Designing an antibody against a Streptomyces tail assembly chaperone

The target is a tail assembly chaperone from Streptomyces, or possibly one domain of it. Its binding site is mostly helical, with a few loop residues, and mixes hydrophobic side chains with polar ones, many of them acidic.

Target sequence: MAILDFKALLAEAEKAPALELKGLKGETIKLRRFENLPGADFKSVLKYIDIIQSEKVSEEGKIDAMDKCLVAAADKKDGLRDALDKLPMSARNQVFTAWMEEGEAGNS

The starting binder is an antibody Fv: VH: EVQLVQSGAEVKKPGSSVKVSCKASGYISRLSLIHWVRQAPGQGLEWIGEIFVLLGKTNYNQKFKDRATLTVDKSTSTAYMELSSLRSEDTAVYYCARSRLLVFPNLDDYIWGQGTLVTVSS VL: DIQMTQSPSSVSASVGDRVTITCKASQGISNKLAWYQQKPGKSPKLLIYAANNLQSGVPSRFSDSGSGTDFTLTISSLQPEDFATYFCQQFKSSPWTFGGGTKVEIK

The predicted pose of the binder on its target:
């Protein structure tokens, strides 16, 4: 009979990040895989994705939600927040896209 | 560099259903929205609906909501459009197209399949 | 639904001509408009979206203008490869709707 240990399940989920970023001060910021987000962060990300899809939300509100998805996934949330505030939209879109595409099986 | 390859032409009888496939030659991003658009002979383009790959969430043109079903199989990178209760006026070329969920769309994210002719005749 | 009215339905023109195509939306769509080129037997190709954001590889002779409800696609100097049908499309709200098309033909 297999025993499921919550600490071992948590450790497995943290093994490999989806994406590593080099912050503006040279620090490493790790973004967790979308599937490996803690439950509260996962629920927050789902809410923010709904905001991004909404036809009723302003572009500014969607940009905010995109950044919040990334922050929810980060190990160094303040460092990432500060970096995102200084990056142009094209760079923030690139980080978001890379995060969501990391950890999926590569197809060719 | 992603290409969308659609299934071959089909001939159907009124009252039947058709299921058109749209396979990405590379990896299909979770951020992808797969749109379905049709073009009757000599006519303009008509949007059928979209499916968001990450969540499987669909959004249908009201005209088609009772007859169209959009699905995606992430393991094969293939999207499907099924249209039921076919009529002769459903004769058209059916296209899939991909965009990504971005606040400011990137033009390089918009790619179209080659089209699938569906002919509905007695 | 937002109706897109495109005119003219066809244009007969020579190489080097300036060609102007208009689209009118039934209600305001801000700048949420795209222009497509379609050649016979081919899928549509995106040219321009959201006011002069040209697709990579699209010649600079293509431009658009307008905001709100009235939009114009301009080809400043028509080339042989530009003979095709052109469609506008609004992406402000669902459902996506398209203009009826403008066929640009050799004079």
């Amino acid at each position: 009979m297999a025993i499921l240990d919550f600490k071992a399940l948590l450790a497995e989920a943290e093994k490999a990040p989806a994406l590593e970023l080099k912050g503006l001060k040279g620090e490493t910021i790790k973004l967790r895989r979308f599937e490996n987000l803690p439950g509260a962060d996962f629920k927050s990300v789902l809410k923010y994705i709904d905001i991004i899809q909404s036809e009723k939300v302003s572009e500014e509100g969607k940009i905010d939600a995109m950044d919040k998805c990334l922050v929810a996934a980060a190990d160094k949330k303040d460092g990432l927040r500060d970096a995102l505030d200084k990056l142009p939209m094209s760079a923030r879109n690139q980080v978001f896209t890379a995060w969501m595409e990391e950890g999926e099986a590569g197809n060719s | 560099e992603v290409q969308l390859v659609q299934s071959g032409a089909e001939v159907k009888k009124p009252g039947s259903s058709v299921k058109v496939s749209c396979k990405a030659s590379g990896y299909i991003s979770r951020l992808s929205l797969i749109h379905w658009v049709r073009q009757a002979p000599g006519q303009g383009l008509e949007w059928i609906g979209e499916i968001f790959v990450l969540l499987g969430k669909t959004n249908y043109n009201q005209k088609f909501k009772d007859r169209a079903t959009l699905t995606v199989d992430k393991s094969t990178s293939t999207a499907y459009m099924e249209l039921s209760s076919l009529r002769s006026e459903d004769t058209a070329v059916y296209y899939c197209a991909r965009s990504r969920l971005l606040v400011f769309p990137n033009l390089d994210d918009y790619i179209w399949g080659q089209g699938t002719l569906v002919t509905v005749s007695s | 639904d937002i109706q897109m009215t495109q005119s003219p339905s066809s244009v007969s023109a020579s190489v080097g001509d300036r060609v102007t195509i208009t689209c009118k939306a039934s209600q305001g769509i801000s700048n949420k408009l795209a222009w497509y080129q379609q050649k016979p037997g081919k899928s549509p190709k995106l040219l321009i979206y959201a006011a002069n954001n040209l697709q990579s590889g699209v010649p600079s002779r293509f431009s658009d203008s307008g905001s709100g409800t009235d939009f114009t696609l301009t080809i400043s100097s028509l080339q042989p490869e530009d003979f095709a049908t052109y469609f506008c499309q609004q992406f402000k709200s669902s459902p996506w709707t398209f203009g009826g098309g403008t066929k640009v033909e050799i004079k």

Binder residues carry H: for the heavy chain or L: for the light chain, and target residues have no prefix. Numbering runs sequentially along each chain. Nothing here was measured: every structure and every effect on binding is a model's prediction. Each variant is built on, and compared with, the best design so far, called the working design.

H:F52Y + H:L102N + H:V103W is predicted to weaken binding. In the starting design, H:F52 rests against I49 and Q53, H:L102 grazes N93 and T97, and H:V103 sits against K62 and I63. Tryptophan may be too large for the valine's place in CDR-H3, but the variant cannot be placed reliably on the target, so this is only a guess.

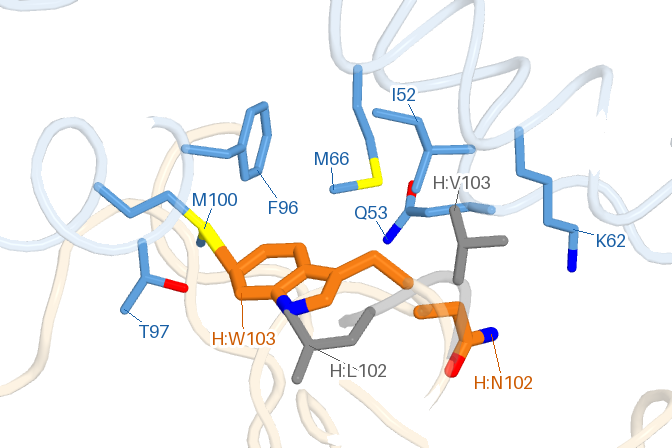
H:V103W and H:L102N near K62, M66 and T97, with old side chains in gray, new ones in orange and target residues in blue. Here and below, any dashes link polar atoms that lie close in one sampled model; only those that persist from model to model count as bonds in the text.

The modeled complex suggests that H:L102V + L:Q55A tightens binding, and this becomes the working design. The smaller valine keeps light contact with N93 and T97 and also brushes M66, while nearby H:F104 gains packing against S90. Position L:55, in CDR-L2, has no lasting contact before or after. Valine may let CDR-H3 settle better, though the two replacements cannot be separated.

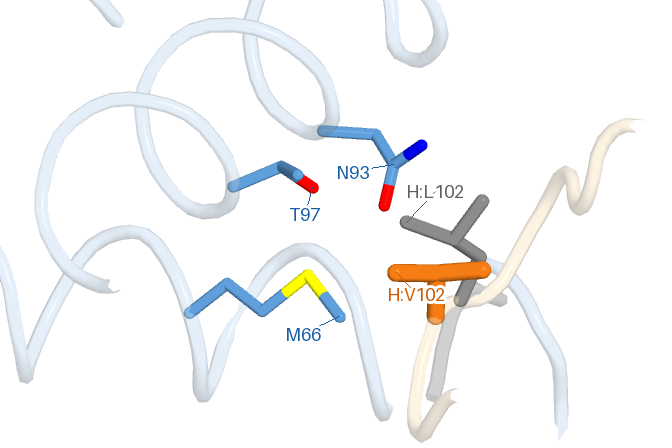
H:L102V beside M66, N93 and T97.

Following H:F52Y + L:S94Y, the binder is expected to hold the target much less tightly. In CDR-H2, H:Y52 keeps Q53 and adds I49. In CDR-L3, however, L:S94 hydrogen-bonds to E55 through both backbone and side chain, whereas tyrosine merely leans on it. Losing those bonds, along with some packing on M66 and M100, plausibly outweighs the contacts gained by H:R30 and H:K57.

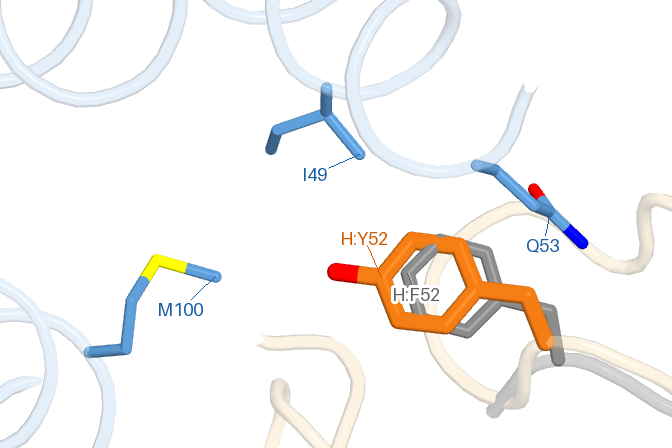
H:F52Y with I49, Q53 and M100.

With H:V102Q + H:V103T in place, predicted binding falls. H:V103 lies against E59, K62, I63 and M66, and its backbone bonds to N93. Threonine bonds to N93 through its side chain instead and loses E59 and I63, while H:Q102 only skims K62. This stretch of CDR-H3 seems to prefer nonpolar side chains.

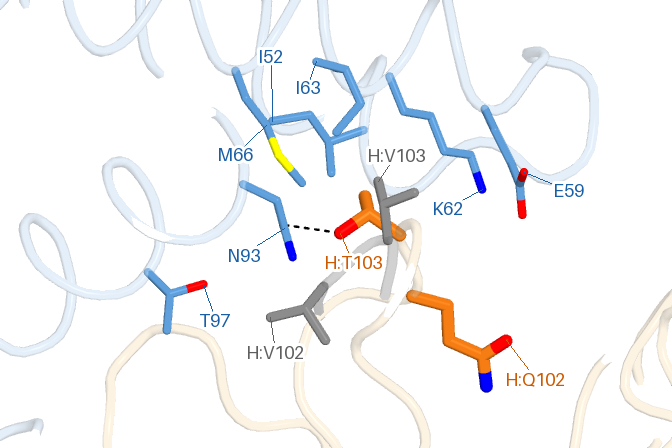
H:V103T and H:V102Q among E59, K62, I63, M66 and N93.

The thing to know about H:I28L + H:Y110L is that it weakens the modeled interaction. Either residue at H:28, in CDR-H1, just reaches E104, and neither at H:110, in CDR-H3, holds a target contact. Elsewhere, H:V103 loses E59 and H:F104 trades S90 for I63. The direct contacts do not explain the result, which may reflect altered loop shape.

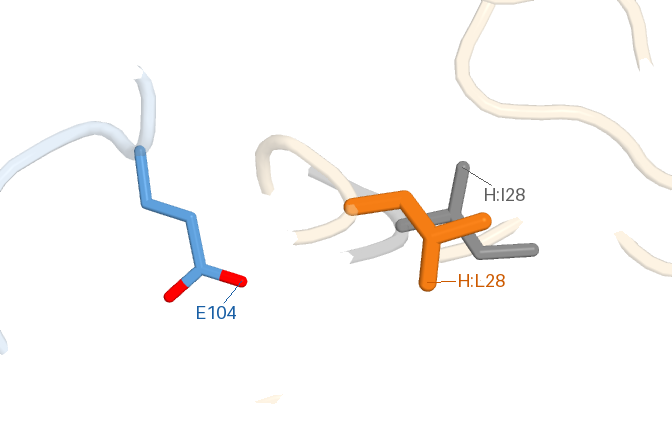
H:I28L next to E104.

For H:R30H + H:F104S, the predicted effect on binding is strongly unfavorable. H:R30, in CDR-H1, forms salt bridges with E35 and E104 and a hydrogen bond to the M100 backbone, while H:F104 covers M89, S90 and N93. The variant has no dependable modeled position. A shorter, mostly neutral histidine is unlikely to replace the arginine's network, but the serine may share the blame.

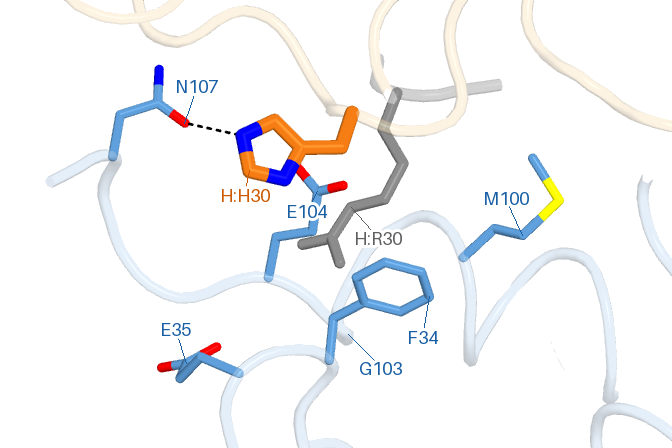
H:R30H with F34, E35, M100 and E104.

H:S29N + H:R30K weakens computed binding. Asparagine exchanges the serine's hydrogen bond to E101 for one to the M100 backbone. Lysine keeps the positive charge but loses the salt bridges and simply rests on E104. The binder shifts, and H:L31 leaves F96 and T97. Charge alone may not substitute for arginine's broad, hydrogen-bonding tip.

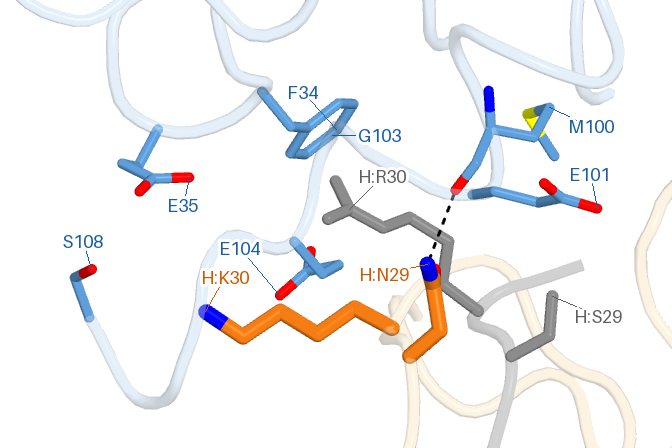
H:R30K and H:S29N near E35, M100, E101 and E104.

Modeling suggests that H:S29H + H:R30K + L:S94R loosens binding relative to the working design. Histidine lies across M100, E101 and E104, lysine bridges only to E35, and L:R94 gains a salt bridge with E55. Yet the binder again shifts, pulling H:L31 off F96 and T97 and H:L54 off M100. The new contacts apparently cannot repay the disturbance around CDR-H1.

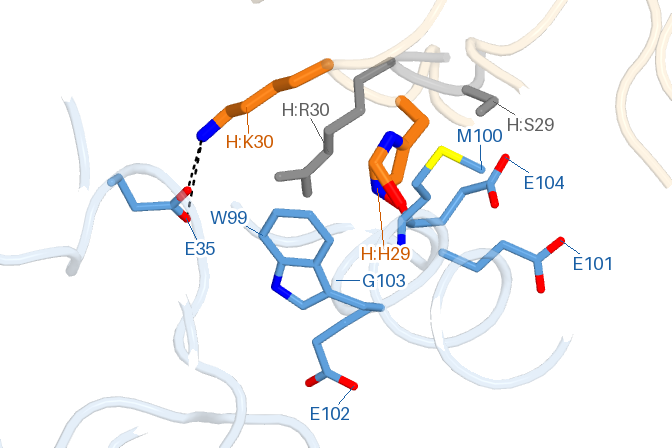
H:R30K and H:S29H near E35, M100, E101 and E104.

After H:S99T + H:F104G + L:S94T, the binder is predicted to bind more tightly, and all three replacements join the working design. Glycine gives up the ring's packing on M89, S90 and N93 but makes a backbone hydrogen bond to E59, perhaps because the loop bends more freely. L:T94 keeps serine's hydrogen bonds to E55 and, with an extra methyl group, also packs against it. Position H:99 has no steady contact either way. The gain belongs to the set as a whole.

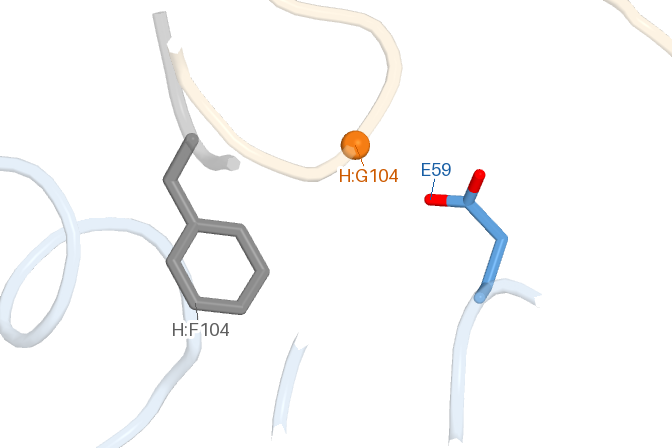
H:F104G near E59, with the old binder laid onto the new pose.

With H:S29G + L:K32Y in place, predicted binding rises, and both replacements are carried forward. Glycine loses serine's hydrogen bond to E101, but the backbones of H:R30 and H:L31 now bond to that glutamate, as if removing the side chain made room. In CDR-L1, tyrosine replaces lysine's salt bridge to E59 with a hydrogen bond and packing. These gains seem to outweigh the lost backbone bonds from H:R30 to E104 and from H:G104 to E59.

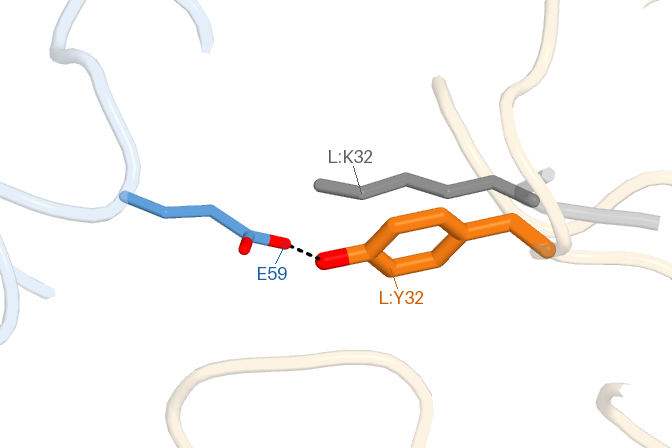
L:K32Y beside E59.

The point about H:G104R + L:T94M is that it greatly weakens the predicted interaction. Where glycine only grazes E59, arginine forms a salt bridge with it, plus a backbone bond to N93. Methionine keeps just the backbone bond to E55, and packing of H:R30 on F34 and H:L54 on I49 disappears. The missing hydroxyl at L:94, the bulk at H:104 or both could be responsible.

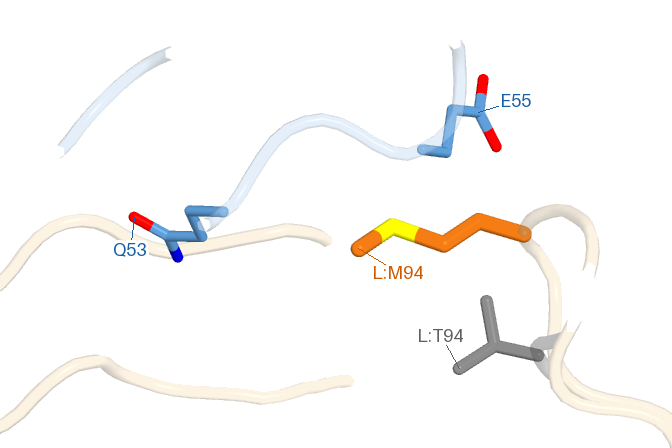
L:T94M with Q53 and E55.

The computed effect of H:T99S + H:L107N + H:Y110N on binding is strongly unfavorable. None of these CDR-H3 positions steadily touches the target before or after, so contacts offer no explanation. One possibility is that swapping leucine and tyrosine for asparagines removes internal packing that supports the loop.

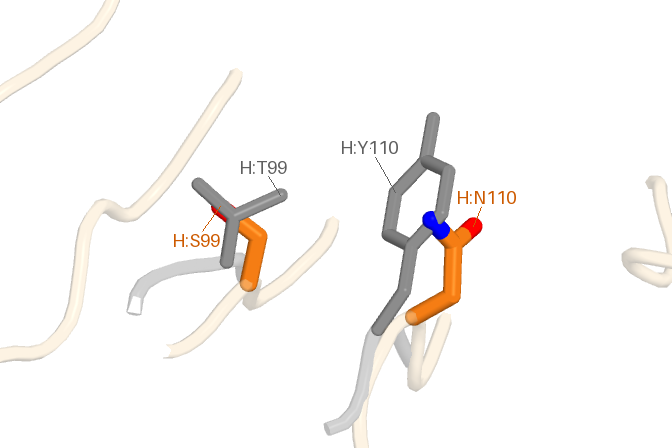
H:T99S and H:Y110N, with the old binder laid onto the new pose and no target residue close enough to draw.

H:S32R + H:L33V + L:Y32F is predicted to weaken binding sharply. In the working design, H:S32 and H:L33 of CDR-H1 lightly touch E101 and Q53, respectively, and L:Y32 hydrogen-bonds to E59. Phenylalanine lacks the hydroxyl for that bond, and arginine may crowd CDR-H1. No trustworthy complex emerges, so both ideas remain tentative.

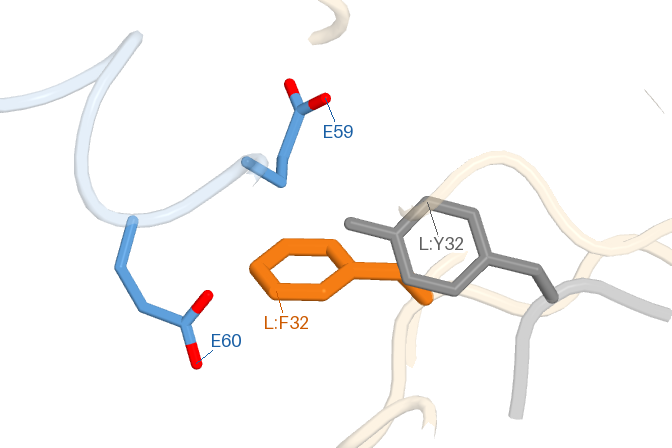
L:Y32F near E59 and E60.

The modeled complex indicates that H:G104Y + H:N106K loosens binding by a large margin. Tyrosine goes beyond glycine's faint contact to lie on E59 and M89, but lysine loses asparagine's light touch on N93, and the backbone bond from H:V103 to N93 breaks. The larger side chains may push CDR-H3 out of its preferred shape.

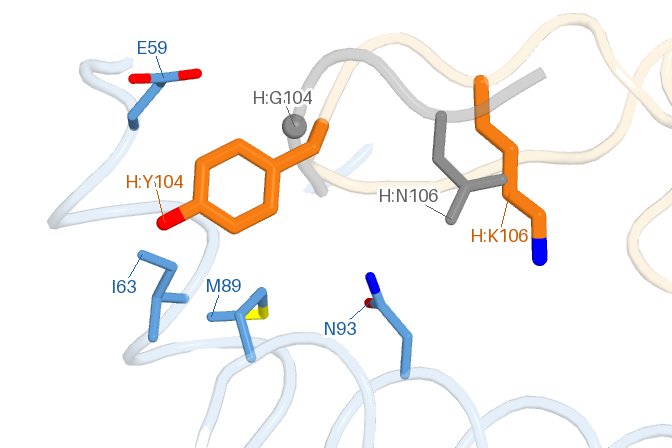
H:G104Y and H:N106K with E59, I63, M89 and N93.

Following H:G29H + H:R30E + H:F52S, the binder is expected to bind far less tightly. Of the arginine's network, glutamate retains only packing on F34, and its charge is probably repelled by E35 and E104. Histidine settles against G103 and E104, while H:L31 trades F96 and E101 for I49 and W99. H:S52 hydrogen-bonds to Q53 but gives up the ring's packing there and on I49. Charge reversal is a likely cause, though it is not isolated.

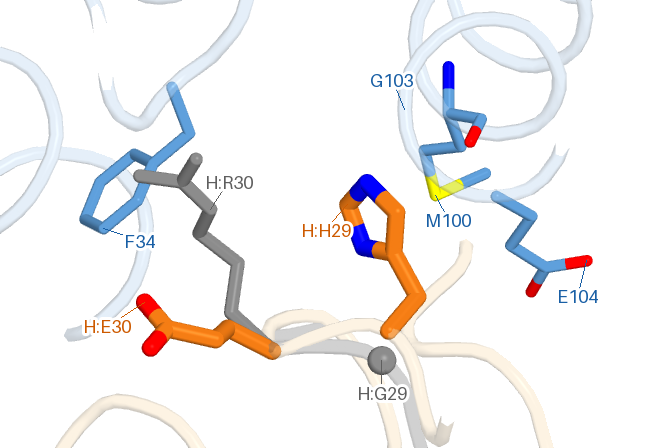
H:R30E and H:G29H near F34, M100, G103 and E104, with the old binder laid onto the new pose.

The best design overall carries H:S29G + H:S99T + H:L102V + H:F104G + L:K32Y + L:Q55A + L:S94T. It is predicted to bind far better than the start, with moderate confidence in the modeled interface.

Final sequence: VH: EVQLVQSGAEVKKPGSSVKVSCKASGYIGRLSLIHWVRQAPGQGLEWIGEIFVLLGKTNYNQKFKDRATLTVDKSTSTAYMELSSLRSEDTAVYYCARTRLVVGPNLDDYIWGQGTLVTVSS VL: DIQMTQSPSSVSASVGDRVTITCKASQGISNYLAWYQQKPGKSPKLLIYAANNLASGVPSRFSDSGSGTDFTLTISSLQPEDFATYFCQQFKSTPWTFGGGTKVEIK

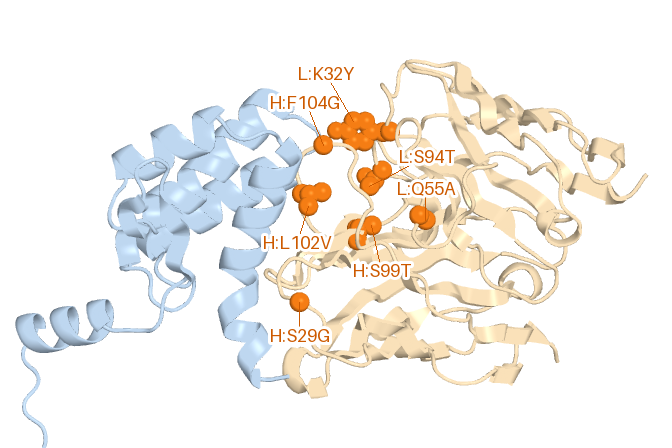
The whole final complex, with the target in pale blue, the binder in pale orange and side chains that differ from the start as orange spheres.

The predictions favor a binder that meets the target's glutamates with well-placed hydrogen bond donors and covers the hydrophobic surface between them. Because replacements always come in groups, each preference is an inference. Arginine suits H:30, where it reaches E35, E104 and the M100 backbone, and glycine at H:29 appears to let the neighboring backbone engage E101. Hydroxyl-bearing residues serve as well: H:Y27 at E101 and E104, L:Y32 at E59, and a small threonine or serine at L:94 for E55. H:K57 pairs with D50.

For packing, the favored design keeps H:L31 on F96 and M100, H:F52 and H:L54 around I49, and H:L101 on I52. CDR-H3 fares best with compact valines at H:102 and H:103, the latter against K62, M66 and M89 with its backbone bonded to N93, followed by glycine at H:104. The predictions argue against replacing H:R30, putting large side chains at H:29, H:104 or L:94, or making the two valines polar. They also suggest leaving H:L107 and H:Y110 alone, even though neither steadily touches the target.